Improving a helical minibinder against a firefly clock-controlled protein

The surface covered by the binder lay on the circadian clock-controlled protein of Pyrocoelia pectoralis. It was a greasy patch, formed by a helical stretch and a neighboring loop rich in phenylalanine, with charged residues at either end. All structures and binding effects described here were computed, and none was measured.

Target sequence: MKVLTILSVLVLKALSKNLPSSFMVCDHFGSNVNECLTEAINSALVQLRNGIPEIDIPSIEPMRPGSNITVRKNDAIISLHDVHMYNLSNAVVTDLKSNITRESFWLAANFSATDFTAIANYSVHGQLLFFHLDGGGKGIIDFKDTILQASMEGIVVNNRFRLNKFAVKVLPKLVIYDLQNIIRDQKKFSDDVNKVFNDSWDVLFYELEPELEELLSSIWLNYANVVLSYVPVSDK

Starting minibinder sequence: NIMMELQIIAPMLLPQLRRVERRMRRGGASKEDYPEYRQLRMELHFLYKLMDRMERDERDDDYDDDRDDYRRRRR

Predicted structure:
């Protein structure tokens, strides 16, 4: 029993890994930490385009949350399957501030993302606006010239970062919707609905923004935690 | 007929909007009145834009032709 427990701990320690040496590790307690983190995050986003298969970090390009997602808006239920998010790796930190201790951390950053795209197989059922929606198919949402305002906070456990909260504001200059079959078996009408949604993209975005931001925050929290589990807290 | 259903919905929404407007004018705006007012305005906004879009699509279909559209082009 004690020998098996010791072997289990040794095996777990032997499987503990850091990001490859090509990834920057900042002095998290230094006076220049914010500039270092800016550079480290920008470099990491580029390097994550291929994932890191050696330590089971999936590619950020496209980012795939993997799980089926259910979103409720008013009386409508929206189900999303096979979510793919493209071009997140093109985001660039434009402003960053942080507070890191040996027990907890907080970070806020603006990201300039030129464009990014979310694609999923969706279904929708229920009352939204004046419609009873009943549809589903391929859904595409393009966010053009978008600024992301992100904040993160969490704790330090076993010399590693663990995010507890990720919150994002999505500030697009334009959103383009392509929601195939939004009204089941009514292709012409569904096309008209899409054209109207795009003619007033900002009115629709404002209506959907809270649920969208909560969903993106959850997806990005999970991916960030996978990466952060390989980042040691460092004073060098 | 989808267009006829949309034309029925507008008269159902307008009295609700006017009731909220009267409530806001009479007693001053509350925090709950502004979201309800905005929701109804947004619903009417999309409803009328959709009806207008469907009318444009009918004109575009007439331009693209067929036997039924042929009679309309003569007029």
């Amino acid at each position: 029993m004690k020998v098996l427990t010791i072997l289990s701990v040794l095996v777990l320690k032997a499987l503990s890994k850091n990001l490859p040496s090509s990834f920057m590790v900042c002095d998290h307690f230094g006076s220049n930490v914010n500039e270092c983190l800016t550079e480290a995050i920008n470099s990491a986003l580029v390097q994550l385009r291929n994932g890191i298969p050696e330590i089971d970090i999936p590619s950020i390009e496209p980012m795939r949350p993997g799980s089926n997602i259910t979103v409720r808006k008013n009386d409508a239920i929206i189900s999303l399957h096979d979510v793919h998010m493209y071009n997140l790796s093109n985001a660039v930190v434009t402003d960053l501030k942080s507070n890191i201790t040996r027990e907890s951390f907080w970070l806020a950053a603006n990201f300039s993302a030129t464009d990014f795209t979310a694609i999923a197989n969706y279904s929708v059922h229920g009352q939204l606006l004046f419609f009873h929606l009943d549809g589903g198919g391929k859904g595409i949402i393009d966010f053009k010239d978008t600024i992301l305002q992100a904040s993160m906070e969490g704790i330090v456990v076993n010399n590693r970062f663990r995010l507890n909260k990720f919150a994002v504001k999505v500030l697009p200059k334009l959103v383009i919707y392509d929601l195939q079959n939004i009204i089941r078996d009514q292709k012409k009408f569904s096309d008209d609905v899409n054209k109207v949604f795009n003619d007033s993209w900002d009115v629709l975005f404002y209506e959907l923004e809270p649920e969208l931001e909560e969903l993106l925050s959850s997806i990005w929290l999970n991916y960030a935690n996978v990466v952060l589990s390989y980042v040691p807290v460092s004073d060098k | 007929n989808i267009m006829m259903e949309l034309q029925i919905i507008a008269p159902m929404l307008l009295p609700q909007l006017r009731r909220v407007e009267r409530r806001m004018r009479r007693g001053g705006a509350s925090k709950e009145d502004y979201p309800e007012y905005r929701q109804l305005r947004m619903e009417l906004h999309f409803l009328y834009k959709l009806m207008d879009r469907m009318e444009r699509d009918e004109r575009d279909d007439d331009y693209d032709d067929d036997r039924d559209d042929y009679r309309r082009r003569r007029r």

The binder's first helix contributed I2, L6 and I9, but its second made most of the contacts, with F46 and L50 at the center. Each mutant was made from the best design so far and compared with it. Mutations always refer to the binder.

The first mutant was D57R. In the second helix, D57 formed a salt bridge with the target's K188 but sat close to the like charge of its D192. The mutant came out ahead in the prediction and was carried forward. R57 packed on both residues and bridged to D192, while the binder's R53 switched its salt bridge from the target's D199 to D192. Pairing with D192 and adding packing apparently outweighed the new repulsion from K188.

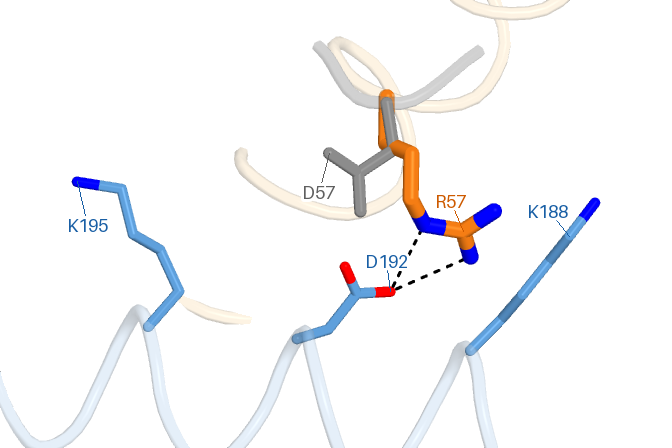
D57R near the target's K188, D192 and K195, with the old side chain gray, the new one orange and target residues blue. Throughout, dashed lines are the polar contacts of just the one model drawn; the description keeps to bonds found in a majority of the models.

E43K/R53Q changed two charges on the same helix. E43 had packed on the target's L129 and F130, and R53 on D192, K195 and V196. The pair was predicted to boost binding, and both mutations were kept. K43 touched only L129, while Q53 preserved the packing and replaced the salt bridge to D192 with a hydrogen bond. A neutral amide may suit a spot between opposite charges, though either mutation could have supplied the gain.

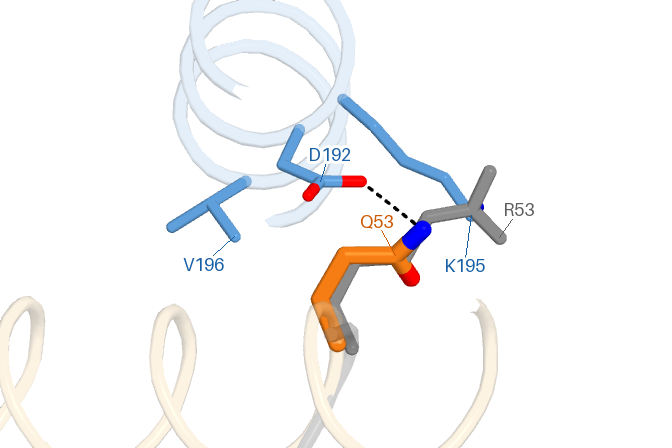
R53Q with the target's D192, K195 and V196.

F46H/L47W altered the middle of the interface, where F46 lay against the target's L129, F130, V196, F197, S200, V203 and L204, and L47 against F130. This mutant came out far behind in the prediction, with no reliable placement on the target. Histidine was probably too polar for so greasy a site, and tryptophan may have crowded the loop.

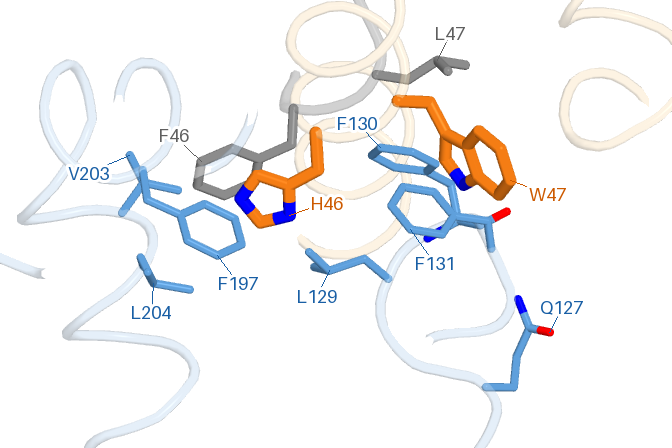
F46H/L47W laid onto the earlier design's pose, with the target's Q127, L129, F130, F131, F197, V203 and L204.

In L6M/Q53A, the first mutation replaced a leucine resting on the target's F130, and the second removed the amide bonded to D192. Binding was predicted to diminish sharply, and the model could not settle on a complex. Alanine can neither form that side-chain bond nor reach as far, a plausible cause, although L6M may have contributed.

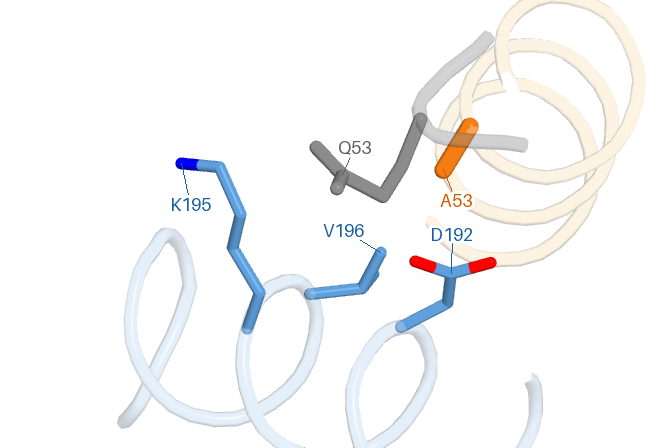
Q53A with the target's D192, K195 and V196.

M42Q/L47Y/R57F changed three points along the second helix. M42 had touched the target's L129 and E207, L47 its F130, and R57 its K188 and D192. The mutant fell far behind in the prediction. The binder sat differently, with Q42 grazing D202 and V203, Y47 packing on L129 and F130 and hydrogen-bonding to E207, and F57 lying against I183, Q186 and F189. These contacts apparently did not compensate for those lost, including the salt bridge to D192.

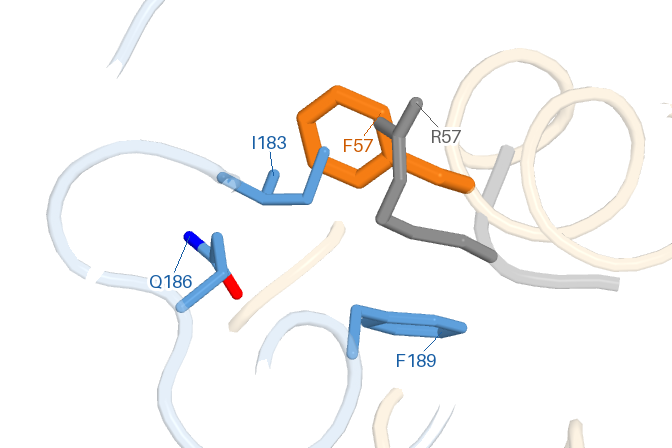
R57F with the target's I183, Q186 and F189, the old binder laid onto the new pose.

Next came I8D/K43S/M54V. I8, in the first helix, had no lasting contact, while K43 packed on the target's L129 and M54 on F189 and D192. The combination was predicted to boost binding and became the best design so far. D8 stayed clear of the target and V54 kept the methionine's partners, while S43 touched L129 and F130 and hydrogen-bonded to the F130 backbone. A small hydroxyl side chain may fit this loop well, although it was not tested alone. Elsewhere, the binder's M42 gained the target's Y206, while L6 and L50 lost F130.

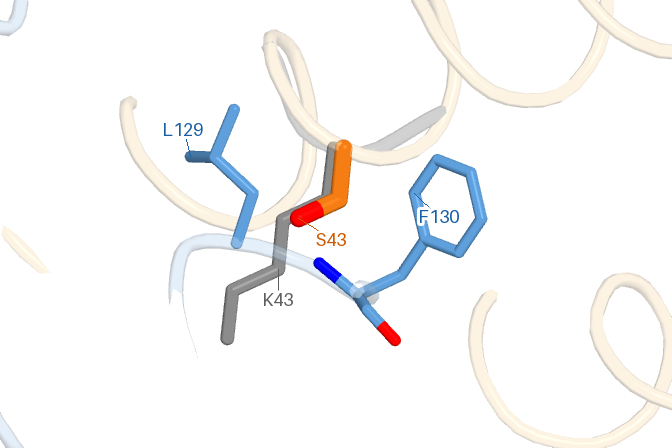
K43S with the target's L129 and F130.

Q16M/E36M/Q39M introduced three methionines. Of the old residues, only Q39 had a steady contact, a hydrogen bond to the target's E207. The mutant came out level in the prediction and was set aside. M39 merely brushed N74 and L129, and the other two made no steady contact. The bond to E207 seemed dispensable, unless another change offset its loss.

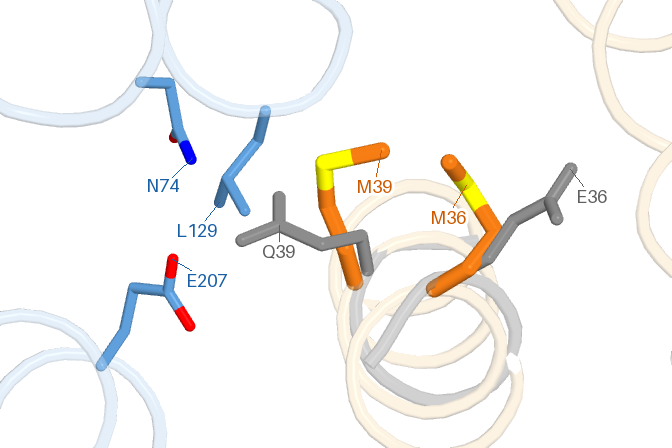
Q39M and E36M with the target's N74, L129 and E207.

In R26D/D61E/R71Y, R26 and R71 had no regular partner on the target, whereas D61 formed a salt bridge with K188. Predicted binding was essentially unchanged, and the mutations were not retained. E61 kept the bridge and added packing on K188, while D26 and Y71 stayed out of contact. Either acid appeared adequate at this edge.

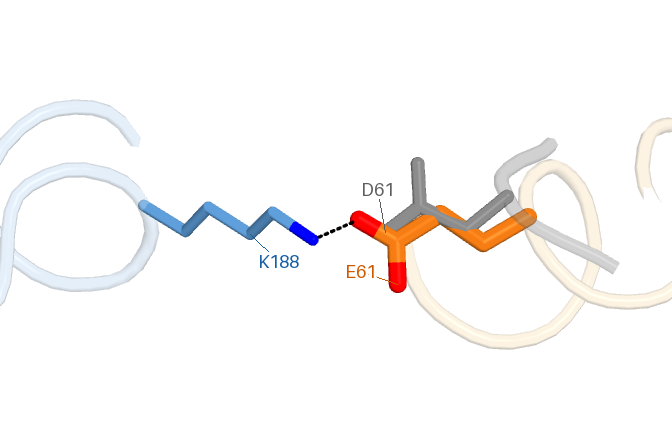
D61E with the target's K188.

I2V/H45T/L50M involved both helices. I2 had touched the target's F189, H45 had hydrogen-bonded to S200 and packed on V203, and L50 had nestled among F131, F189, D192, V193 and V196. The mutant came out behind in the prediction. V2 and M50 retained their partners, and M50 added F130, but T45 lost steady contact. Threonine's shorter reach was the most visible explanation, though not an isolated one.

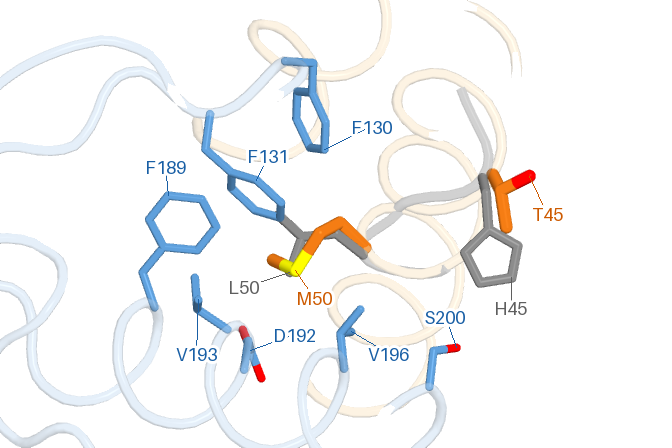
L50M and H45T with the target's F130, F131, F189, D192, V193, V196 and S200.

L6I/M42Y replaced a leucine that now lay on the target's F189 and a methionine spanning L129, V203, Y206 and E207. Together they were predicted to diminish binding. I6 still touched F189, and Y42 kept every partner except E207. That loss need not have been the cause, since a rigid ring at 42 or a beta-branched residue at 6 might simply have fitted less well.

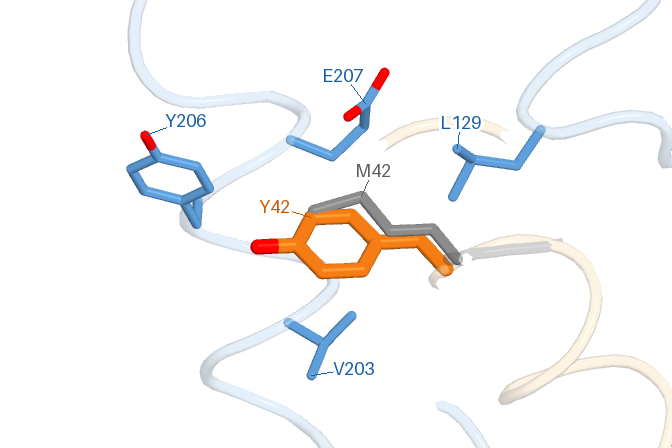
M42Y with the target's L129, V203, Y206 and E207.

I9H/L50E put polar groups in place of I9, which packed on the target's F130, and the central L50, which lay among F131, F189, D192, V193 and V196. A large drop in binding was predicted, and no dependable pose emerged. Glutamate would have buried a charge among hydrophobic residues and beside the acidic D192, which was probably costly whatever H9 did.

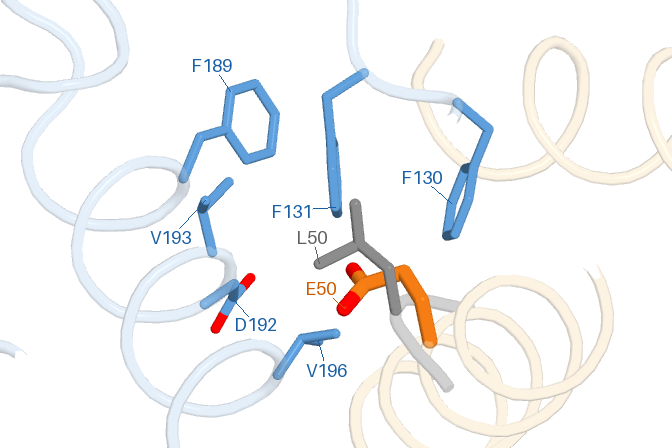
L50E with the target's F130, F131, F189, D192, V193 and V196.

K49W/R57N exchanged two basic residues, K49 on the target's V196 and R57 in its salt bridge with D192. The prediction put this mutant far behind and left its position uncertain. Asparagine lacks arginine's charge and reach, and tryptophan may have been too bulky, but their effects could not be separated.

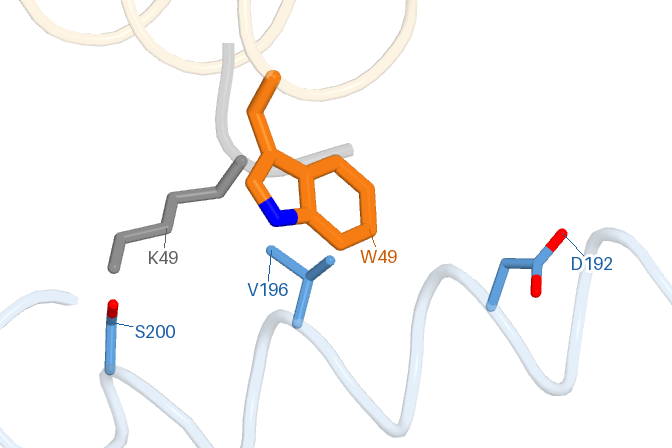
K49W laid onto the earlier design's pose, with the target's D192, V196 and S200.

L50Y/Q53H/V54H placed three rings close together. All three original residues touched the target's D192, with L50 and V54 also on F189 and Q53 also on K195 and V196. This mutant was predicted to diminish binding greatly, and it gave no trustworthy arrangement. The larger, partly polar side chains probably could not fit against the target's helix.

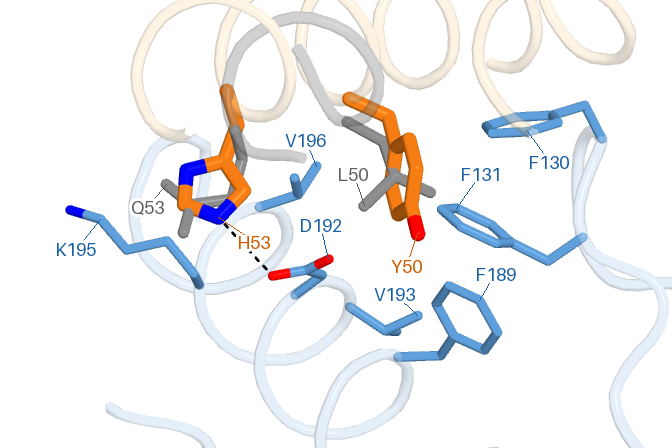
L50Y and Q53H with the target's F130, F131, F189, D192, V193, K195 and V196.

M42V/L47T shortened two side chains. M42 had covered the target's L129, V203, Y206 and E207, and L47 had rested on F130. The result was about even in the prediction, so the pair was not adopted. V42 kept L129 and V203, and T47 only skimmed F131. The binder's L13 and L40 now reached F130, and I9 moved from F130 to F131, while S43 lost its bond to the F130 backbone and F46 lost L129. The gains and losses seemed to cancel.

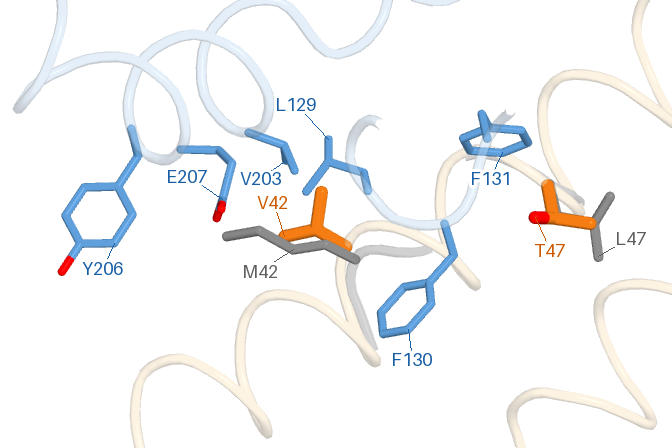
M42V/L47T with the target's L129, F130, F131, V203, Y206 and E207.

E36M/M42V/L47T made the same two replacements at the residues touching the target's L129 and F130, and also changed E36, which had no steady contact. It came out ahead in the prediction, and all three mutations were carried forward. The contacts shifted as before, with M36 just grazing F130. Comparison with the preceding mutant pointed to E36M, although it had brought no net gain alongside Q16M/Q39M. Removing a charge near the greasy loop may have helped in this setting, but so faint a contact did not explain much.

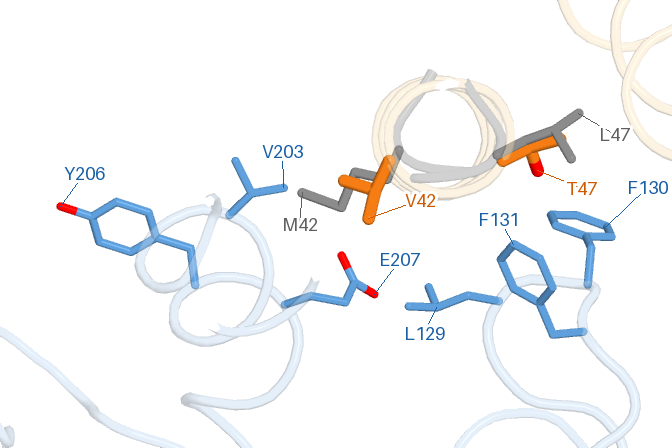
M42V and L47T from the triple mutant, with the target's L129, F130, F131, V203, Y206 and E207.

L6R/K49R/Q53Y changed L6 on the target's F189, K49 on V196, and Q53, with its hydrogen bond to D192. The set was predicted to diminish binding and was dropped. R6 touched Q186 and F189, and R49 kept V196, but Y53 held only K195. Losing D192 and V196 at position 53 was a likely cost, as was placing a charge against F189.

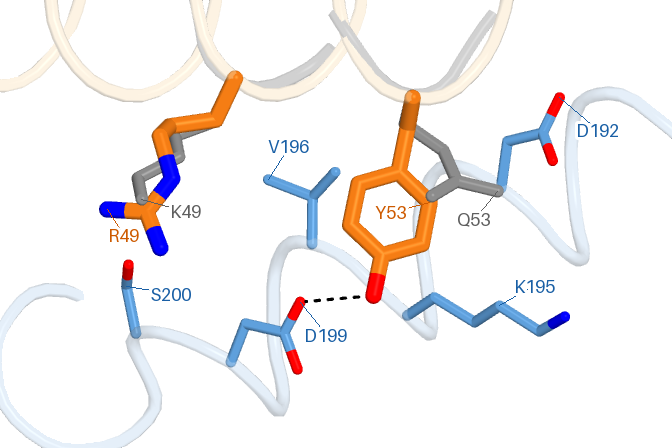
Q53Y and K49R with the target's D192, K195, V196, D199 and S200.

The best design overall was the one produced by E36M/M42V/L47T. It carried I8D/E36M/M42V/E43S/L47T/R53Q/M54V/D57R relative to the start and came out far ahead of it in the prediction, with a confidently modelled interface.

Final minibinder sequence: NIMMELQDIAPMLLPQLRRVERRMRRGGASKEDYPMYRQLRVSLHFTYKLMDQVERRERDDDYDDDRDDYRRRRR

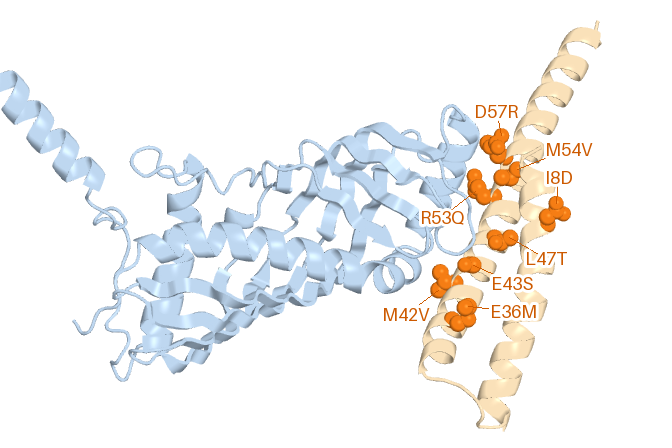
The final complex, with the target pale blue, the binder pale orange and the side chains that differ from the start as orange spheres.

For this target, the predictions favored a hydrophobic center, with binder F46 against the target's F131, V196, F197, V203 and L204, and L50 against F131, V193 and V196. Around it, binder I2, L6 and V54 covered F189, while I9, L13 and L40 met the phenylalanines of the loop. Small residues at 42, 43 and 47 suited that loop, with S43 ending up bonded to the backbone of the target's L129, and V42 and T47 paying off only together with M36.

At the rim, the predictions favored H45 for the target's S200, a neutral Q53 and a positive R57 for D192, and an acid at 61 for K188. They argued against polar or charged residues at 46 and 50, bulky rings at 47, 49, 50, 53 and 54, and giving up the bonds to D192. Most of these preferences came from combined mutations, and only arginine at 57 was tested as a single change to the best design so far.